Fitting an antibody to a Cupriavidus immunity protein

How can an antibody grip a surface where greasy side chains lie among charged ones and exposed backbone? Nonpolar groups gain from being covered, while polar groups need new partners if they lose their water. That is the problem at this site on immunity protein 45 of a Cupriavidus polymorphic toxin system, where strands bearing leucine, phenylalanine and arginine meet a loop rich in prolines and aromatic rings.

Target sequence: MMKIRKLLDIRERSIRYGSVFRVLGKWPYEPLVDFLLVYSPGCDRKSNLVVSTGHKAGLIMERLPLESSLEHGANGISTKWAISNWDEWIYPDCPIEDVFVID

Starting antibody Fv, VH and VL: VH: EVQLVESGAEVKKPGSSVKVSCMASGGTIIFDIVSWVRQAPGQGLEWMGGIFVIYGTTNYAQKFQGRVTITADASTSTVYMELSSLRSEDTAVYYCARKDPLGRDRGLIYALDVWGQGTTVTVSS VL: QSALTQPASLSGSPGQSITISCSGSSSDIGDNNFVSWYQQHPGKAPKLIIYDVSKRASGVSDRLSGSKSGTTASLTISGLQAEDEADYYCSSLITWIHVVFGGGTKLTVL

Co-folded model of the target and the binder:
Amino acid sequence: MMKIRKLLDIRERSIRYGSVFRVLGKWPYEPLVDFLLVYSPGCDRKSNLVVSTGHKAGLIMERLPLESSLEHGANGISTKWAISNWDEWIYPDCPIEDVFVID
Amino acid sequence: EVQLVESGAEVKKPGSSVKVSCMASGGTIIFDIVSWVRQAPGQGLEWMGGIFVIYGTTNYAQKFQGRVTITADASTSTVYMELSSLRSEDTAVYYCARKDPLGRDRGLIYALDVWGQGTTVTVSS
Amino acid sequence: QSALTQPASLSGSPGQSITISCSGSSSDIGDNNFVSWYQQHPGKAPKLIIYDVSKRASGVSDRLSGSKSGTTASLTISGLQAEDEADYYCSSLITWIHVVFGGGTKLTVL
Repeated sequence: MMKIRKLLDIRERSIRYGSVFRVLGKWPYEPLVDFLLVYSPGCDRKSNLVVSTGHKAGLIMERLPLESSLEHGANGISTKWAISNWDEWIYPDCPIEDVFVID
Repeated sequence: EVQLVESGAEVKKPGSSVKVSCMASGGTIIFDIVSWVRQAPGQGLEWMGGIFVIYGTTNYAQKFQGRVTITADASTSTVYMELSSLRSEDTAVYYCARKDPLGRDRGLIYALDVWGQGTTVTVSS
Repeated sequence: QSALTQPASLSGSPGQSITISCSGSSSDIGDNNFVSWYQQHPGKAPKLIIYDVSKRASGVSDRLSGSKSGTTASLTISGLQAEDEADYYCSSLITWIHVVFGGGTKLTVL
């Protein structure tokens, strides 16, 4: 069963690859947009966000910096990093309090 | 496959209130946008208001502002519409209908694609 | 927001084509591609038939088509059949939540 939680309510140290950030979109586009967290082997920046729904589905929306990963190889990105860097690196058009994670 | 099941018919006196429920089965509506649409006998469809369920954000038609309240219980995938200060002209069938907010490409439907069966509310003395 | 205008009734004979108009403001129809059409048979809930101006909902006959020109959207039914006798409503999204409907058109097949 998939868990749906506000990003700000997540207590785990990492958000795993395959998790979805569901964010508030902007009129006149889709009301909600999903960013799929993927692992990209063979790339310098291995953690990527891909738009997985709506009219921009398939777009690599962001290639995350190495700082997004925990030092000893969690299968995902740091929760603390994602929260602290949401506005700079991920999607400032959606207020962080309106972001959901589905895993 | 989501289906919307509305509560049963109501007979109400003028001045009272009615609360109609709309529950999802075969799926969830917690991320959906749900509208309430009514239809008086022999009349057309009239949008009353809607709710973006997960955020609780509502919008009401000006005609009903102050008399209608739309709420949701995300844990039960149920949306409610309460109409107060009932008059005989509020006699109608009340439908809930939903819109999928994700806009899945090649299946993108920005429209009310799933409707409840309708709830008849009769207001008489 | 403004009401969408439809003819109150139309009629046609089996095999003919008919077109139902839906006129609105530039913001409701002209610049807005979130135009939908609903079919309602007596005693039944409305059923989505056309969305995004011209896209058919699943299971809807290709005899039904939608279009838009200027501030008027149109639903065309070709090869008119008895089962097409119903009420038809156009609709537009004003915002993600706010929806407006036309007054409806009663289509009679004679």

Numbering runs sequentially along each chain rather than by an antibody scheme. Binder residues are marked VH or VL, and all others belong to the target. Every structure and every change in binding described here is a computational prediction that no measurement has confirmed. Each design makes its swaps on the template, meaning the best design so far.

Q: How does predicted affinity respond to swapping VH phenylalanine 31 to glutamate?

A: It falls sharply, and the template stays. VH Phe31, in CDR-H1, rests against target Ile4, Arg22, Leu32 and Phe100. With glutamate, no reliable complex is predicted. A carboxylate could in principle pair with Arg22, but it probably suits this mostly nonpolar patch much less than a ring does.

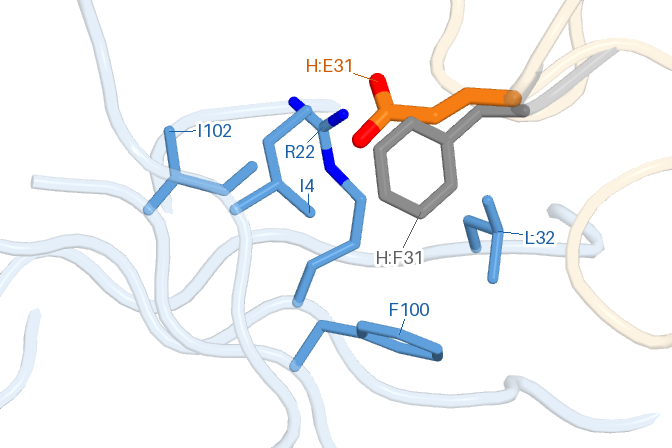
VH phenylalanine 31 to glutamate, laid onto the template's pose, with the old side chain gray, the new one orange and target Ile4, Arg22, Leu32, Phe100 and Ile102 blue. Only one of the repeated predictions is pictured each time, with dashes for its possible hydrogen bonds; the description keeps to bonds found in a majority of the models.

Q: Would swapping VH phenylalanine 52 to leucine hurt the binder's grip?

A: Yes, predicted binding is far weaker. VH Phe52, in CDR-H2, covers target Leu24, Pro31 and Leu32, whereas the variant cannot be placed with confidence. Leucine is also hydrophobic, so the size and flat shape of phenylalanine may matter here.

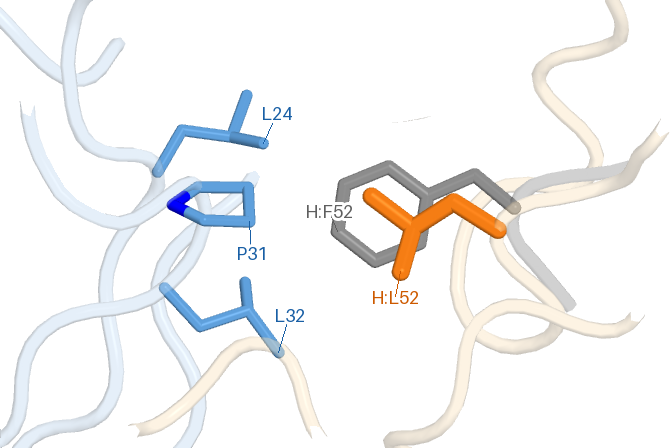
VH phenylalanine 52 to leucine, with target Leu24, Pro31 and Leu32.

Q: Is VH proline 101 to phenylalanine, together with VL threonine 95 to leucine, an improvement over the template?

A: No, it is predicted to be a large step backward. VH Pro101, in CDR-H3, lies against target Pro31 and Leu32, and its backbone hydrogen-bonds to that of Leu32. VL Thr95, in CDR-L3, only grazes Trp27. The variant yields no trustworthy structure, and this pairing cannot show which swap is responsible.

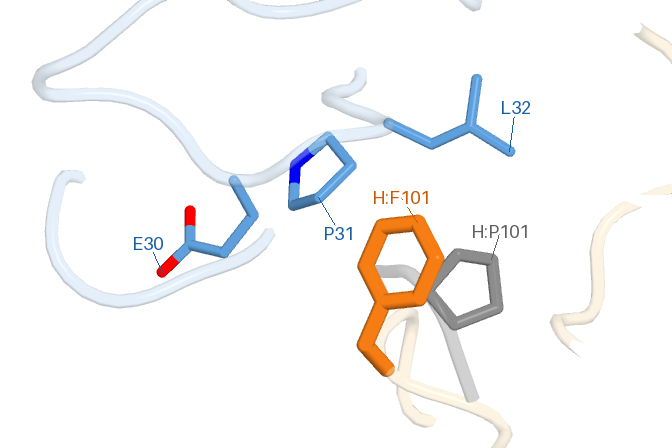
VH proline 101 to phenylalanine, with target Glu30, Pro31 and Leu32.

Q: Would VH leucine 102 to aspartate plus VL tryptophan 96 to valine help or hurt the interaction?

A: They are expected to hurt badly. VH Leu102, in CDR-H3, contacts target Arg22 and Leu32. VL Trp96, in CDR-L3, spreads over Trp27, Tyr29, Glu30 and Pro31 and hydrogen-bonds to the Tyr29 backbone. The new contacts are uncertain, but either adding charge beside Leu32 or removing the broad ring could be costly.

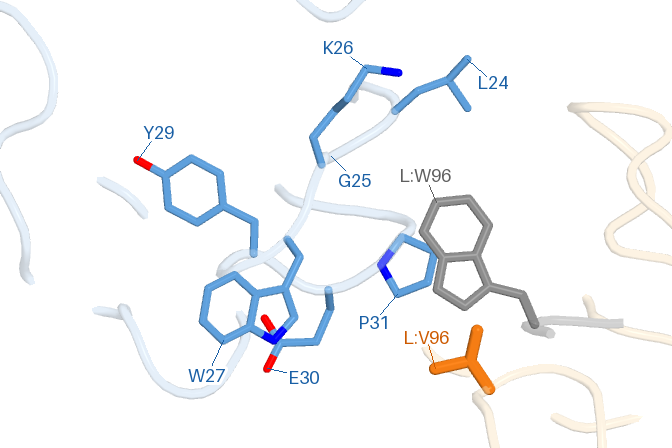
VL tryptophan 96 to valine, with target residues including Trp27, Tyr29, Glu30 and Pro31.

Q: What happens to predicted affinity with VL leucine 93 to methionine and VL tryptophan 96 to isoleucine?

A: It drops steeply, so the starting design remains the template. Both original CDR-L3 residues touch target Trp27, and no dependable arrangement emerges for their replacements. Like valine, isoleucine may be too small to cover the target loop, though neither swap is tested alone.

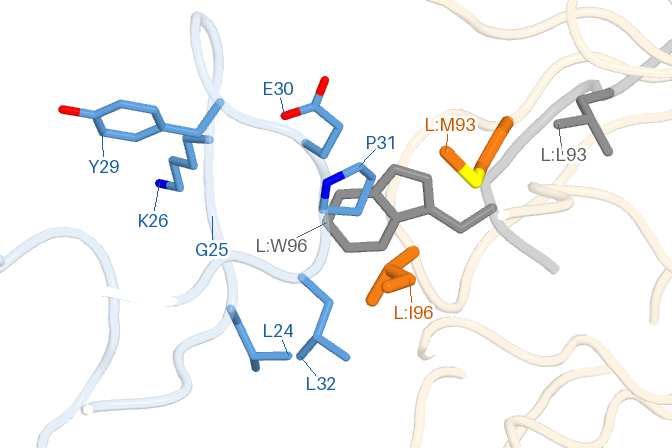
VL tryptophan 96 to isoleucine and VL leucine 93 to methionine, with target residues including Tyr29, Glu30 and Pro31.

Q: Would VH phenylalanine 31 to glutamate, combined with VH leucine 102 to valine, loosen the binder's hold?

A: Yes, the modelled hold is much weaker. Both original side chains lean on target Arg22 and Leu32, and the variant has no convincing placement. The glutamate is already damaging by itself, so this says little about the valine.

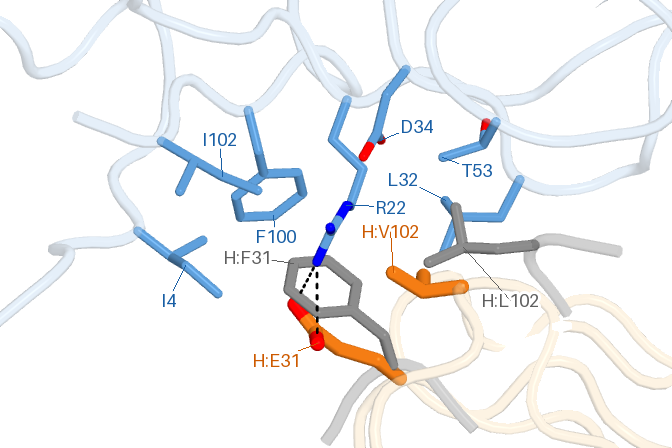
VH phenylalanine 31 to glutamate and VH leucine 102 to valine, with target residues including Ile4, Arg22, Leu32 and Phe100.

Q: Does VH isoleucine 109 to alanine improve on the template?

A: Yes, predicted binding improves, and this design becomes the template. VH Ile109, in CDR-H3, has no consistent contact with the target, and alanine only brushes Glu30 and Pro31. Its neighbours change more: VH Arg106 now reaches target His55, while VH Tyr110 gives up packing against Glu30 and gains a hydrogen bond to the Pro28 backbone. Trimming a bulky, branched side chain may let CDR-H3 settle more favourably.

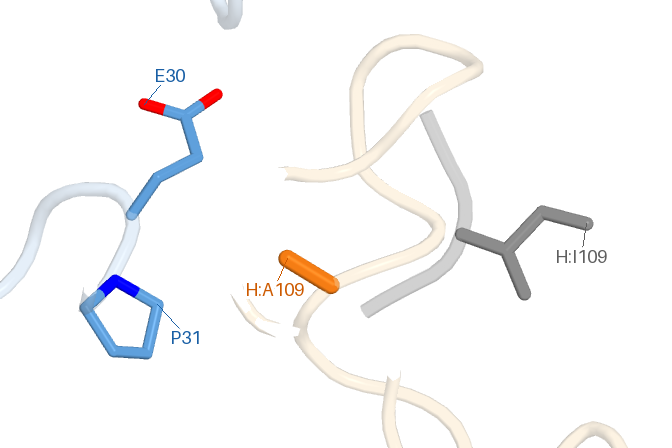
VH isoleucine 109 to alanine, with the old binder laid onto the new pose beside target Glu30 and Pro31.

Q: Would VH tyrosine 110 to histidine with VL tryptophan 96 to phenylalanine help or hurt?

A: The pair is predicted to help, and both swaps join VH Ala109 in the template. VH Tyr110, in CDR-H3, hydrogen-bonds to the target backbone at Pro28 and Glu30. Histidine bonds at Pro28 and Tyr29 and keeps the packing against Tyr29. VL Phe96 lacks tryptophan's ring NH and loses its bond to the Tyr29 backbone, but packs against that residue while still covering Gly25, Lys26, Trp27, Glu30 and Pro31.

Nearby, VH Ala109 settles against Glu30, VL Asn32 against Pro28 and VL Leu93 against Trp27, which VL Phe34 releases. Histidine may take over the bonding to Tyr29 while phenylalanine preserves the flat cover, but neither swap can be credited alone.

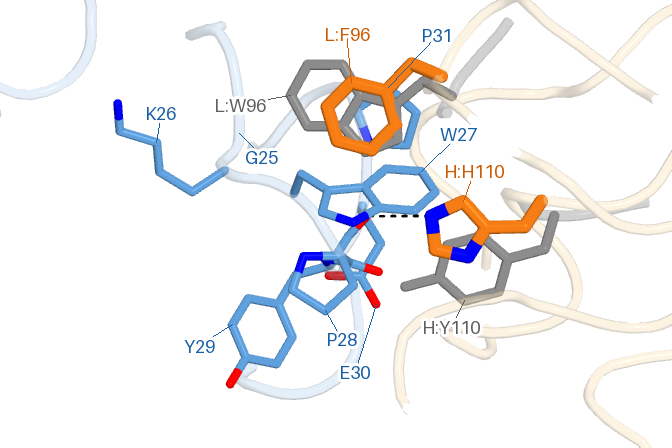
VL tryptophan 96 to phenylalanine and VH tyrosine 110 to histidine, with target Gly25 through Pro31.

Q: How does VL phenylalanine 34 to histidine change predicted affinity?

A: It falls, and the swap is dropped. VL Phe34, in CDR-L1, sits against target Pro28, whereas histidine finds no lasting contact. VH Ile33 and VH Phe52 also lose Pro31, and VH His110 loses its bond to Pro28. In this setting, the smaller, more polar ring seems to disturb the fit across both chains.

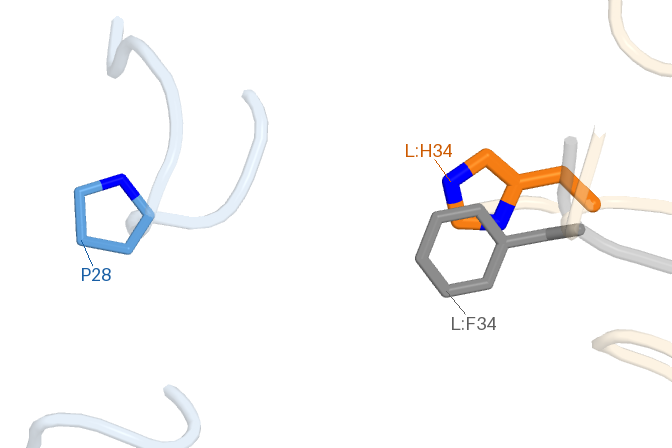
VL phenylalanine 34 to histidine, with target Pro28.

Q: Would VH proline 101 to alanine plus VL isoleucine 94 to leucine weaken the grip?

A: No, binding is expected to hold about steady, and the template is unchanged. Alanine keeps proline's contacts with target Pro31 and Leu32, including the backbone hydrogen bond, which needs no proline ring. At VL position 94, in CDR-L3, either side chain just skims Trp27. Other shifts may cancel out: VH Tyr55 gains Leu32, VH Phe31 loses Phe100, and VL Phe96 trades Tyr29 for Leu24.

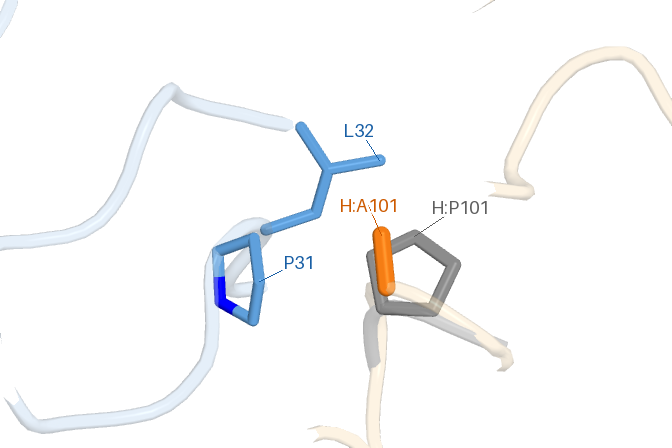
VH proline 101 to alanine, with target Pro31 and Leu32.

Q: Is VH histidine 110 to aspartate an improvement over the template?

A: No, it is a major setback for predicted binding. Histidine's bonds to the target backbone at Pro28 and Tyr29 vanish, as does its packing against Tyr29, and aspartate merely brushes Pro31. VH Ile33 and VH Phe52 lose Pro31, and VL Asn32 loses Pro28. Tyrosine and histidine both offer a ring and can donate a hydrogen bond to a backbone carbonyl. Charged aspartate does neither, which plausibly explains the loss.

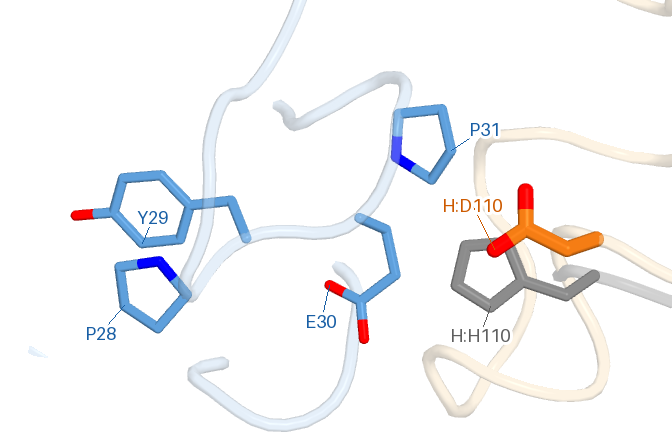
VH histidine 110 to aspartate, with target Pro28, Tyr29, Glu30 and Pro31.

Q: Would pairing VH proline 101 to alanine with VL phenylalanine 34 to histidine help or hurt?

A: Neither, really: predicted binding is about the same, so the template stays. VH Ala101 again preserves proline's contacts. This time VL His34 touches target Trp27 and replaces phenylalanine's packing against Pro28 with a hydrogen bond to its backbone. VH Tyr55 gains Leu32 and a bond to the Leu24 backbone, while VH Phe31 loses Phe100. Since the histidine alone is unfavourable, alanine may give the interface enough freedom to accommodate it.

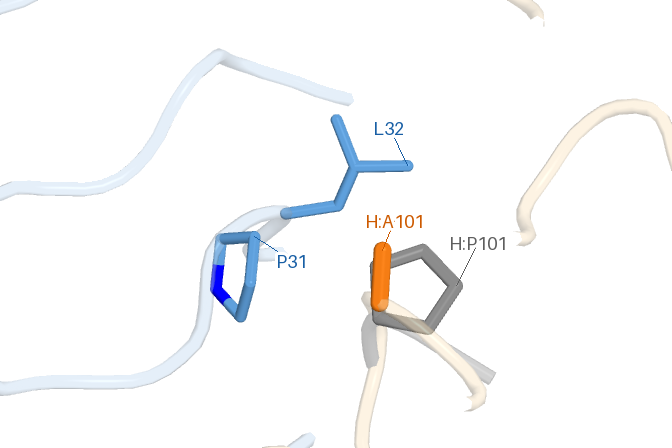
VH proline 101 to alanine, beside target Pro31 and Leu32.

Q: What does VL threonine 95 to leucine, on its own, do to predicted affinity?

A: It lowers it greatly. Threonine's faint touch on target Trp27 goes, VH Ile33 and VH Phe52 part from Pro31, and VH His110 loses its bond to Pro28. So light a direct contact hardly explains the result, and threonine may instead help shape CDR-L3. This swap could also account for the earlier loss when paired with VH Phe101.

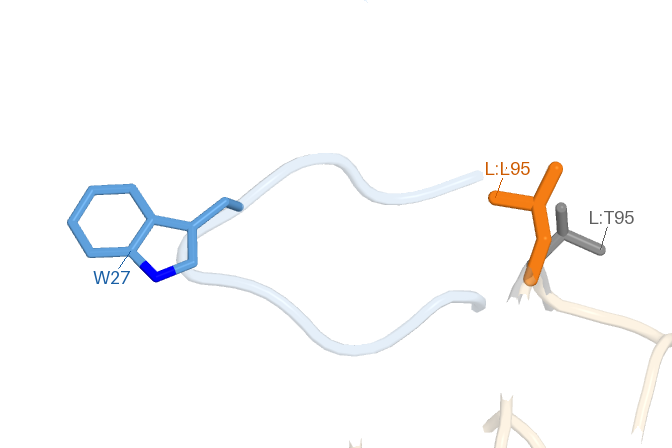
VL threonine 95 to leucine, with target Trp27.

Q: Would VH phenylalanine 52 to tyrosine with VH aspartate 105 to glutamate hurt the grip?

A: Yes, computed binding is much weaker. VH Phe52 contacts target Pro31 and Leu32, but tyrosine keeps only Leu32. Neither acid at VH position 105, in CDR-H3, holds a stable target contact. The added hydroxyl may fit poorly in nonpolar surroundings, though an indirect effect of the glutamate cannot be excluded.

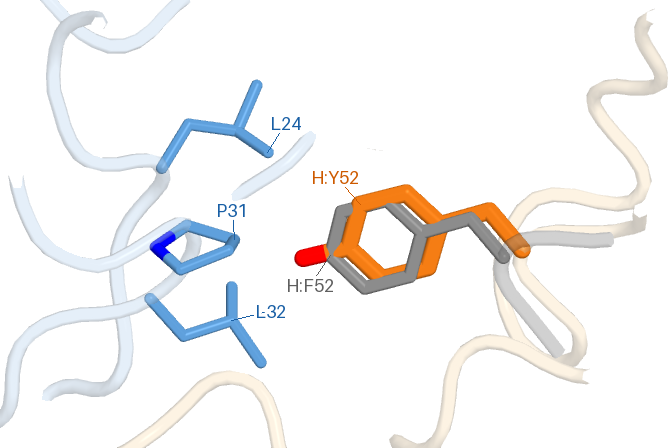
VH phenylalanine 52 to tyrosine, with target Leu24, Pro31 and Leu32.

Q: Is VH isoleucine 33 to tryptophan an advance on the template?

A: No, it is predicted to bind far worse. VH Ile33, in CDR-H1, nestles against target Pro31, and the variant gives no credible complex. Several binder residues already surround Pro31, so there is probably little room for tryptophan.

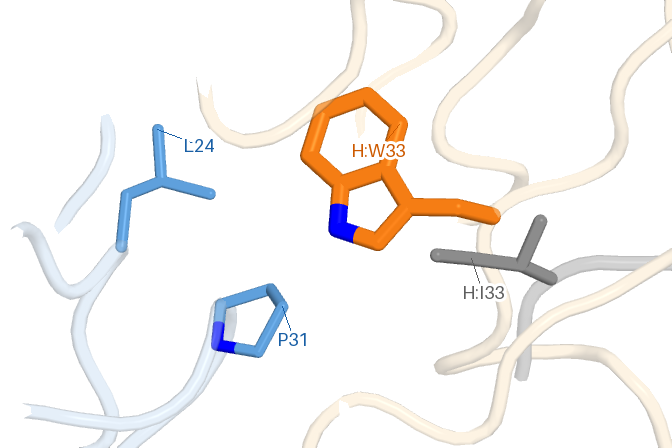
VH isoleucine 33 to tryptophan, with target Leu24 and Pro31.

Q: Would VH leucine 102 to proline help or hurt the interaction?

A: It is expected to hurt severely, and the template stands. VH Leu102 now lies against target Arg22, Leu32, Val33 and Thr53, while the variant's position is unresolved. Proline has less reach and restricts the backbone, so it may both lose this packing and distort the neighbouring hydrogen bond from VH Pro101 to Leu32.

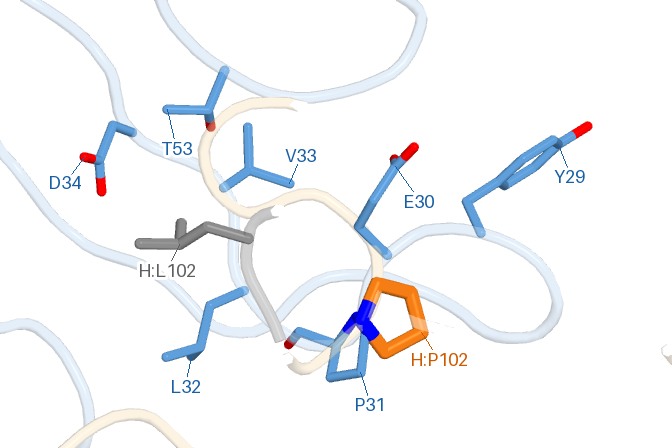
VH leucine 102 to proline, laid onto the template's pose, with target Tyr29 through Asp34 and Thr53.

The best design overall carries VH isoleucine 109 to alanine, VH tyrosine 110 to histidine and VL tryptophan 96 to phenylalanine, and is predicted to bind far better than the starting antibody.

Final sequence: VH: EVQLVESGAEVKKPGSSVKVSCMASGGTIIFDIVSWVRQAPGQGLEWMGGIFVIYGTTNYAQKFQGRVTITADASTSTVYMELSSLRSEDTAVYYCARKDPLGRDRGLAHALDVWGQGTTVTVSS VL: QSALTQPASLSGSPGQSITISCSGSSSDIGDNNFVSWYQQHPGKAPKLIIYDVSKRASGVSDRLSGSKSGTTASLTISGLQAEDEADYYCSSLITFIHVVFGGGTKLTVL

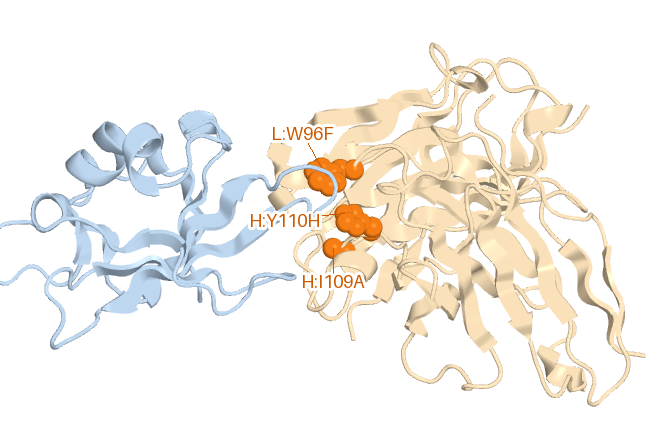
The whole final complex, with the target pale blue, the binder pale orange and the side chains that differ from the start as orange spheres.

On the target's strands, the predictions favour nonpolar cover around Leu32 and Phe100, supplied by VH Phe31, VH Phe52 and VH Leu102. VH Ile54 and VH Tyr55 add to it, with the latter bonding to the Asp98 backbone, though neither is varied. Target Pro31 appears to suit the moderate size of VH Ile33, and either proline or alanine at VH position 101 keeps the backbone bond to Leu32.

Along the target loop from Gly25 to Pro31, the predictions favour a ring that donates hydrogen bonds at VH position 110 and an aromatic face at VL position 96, with histidine and phenylalanine the best pair tried. They also prefer small alanine at VH position 109 and threonine at VL position 95, despite their modest contacts. They argue against acids at VH positions 31 and 110, leucine at VH position 52, tryptophan at VH position 33, proline at VH position 102, leucine at VL position 95, and histidine at VL position 34 unless VH Ala101 accompanies it.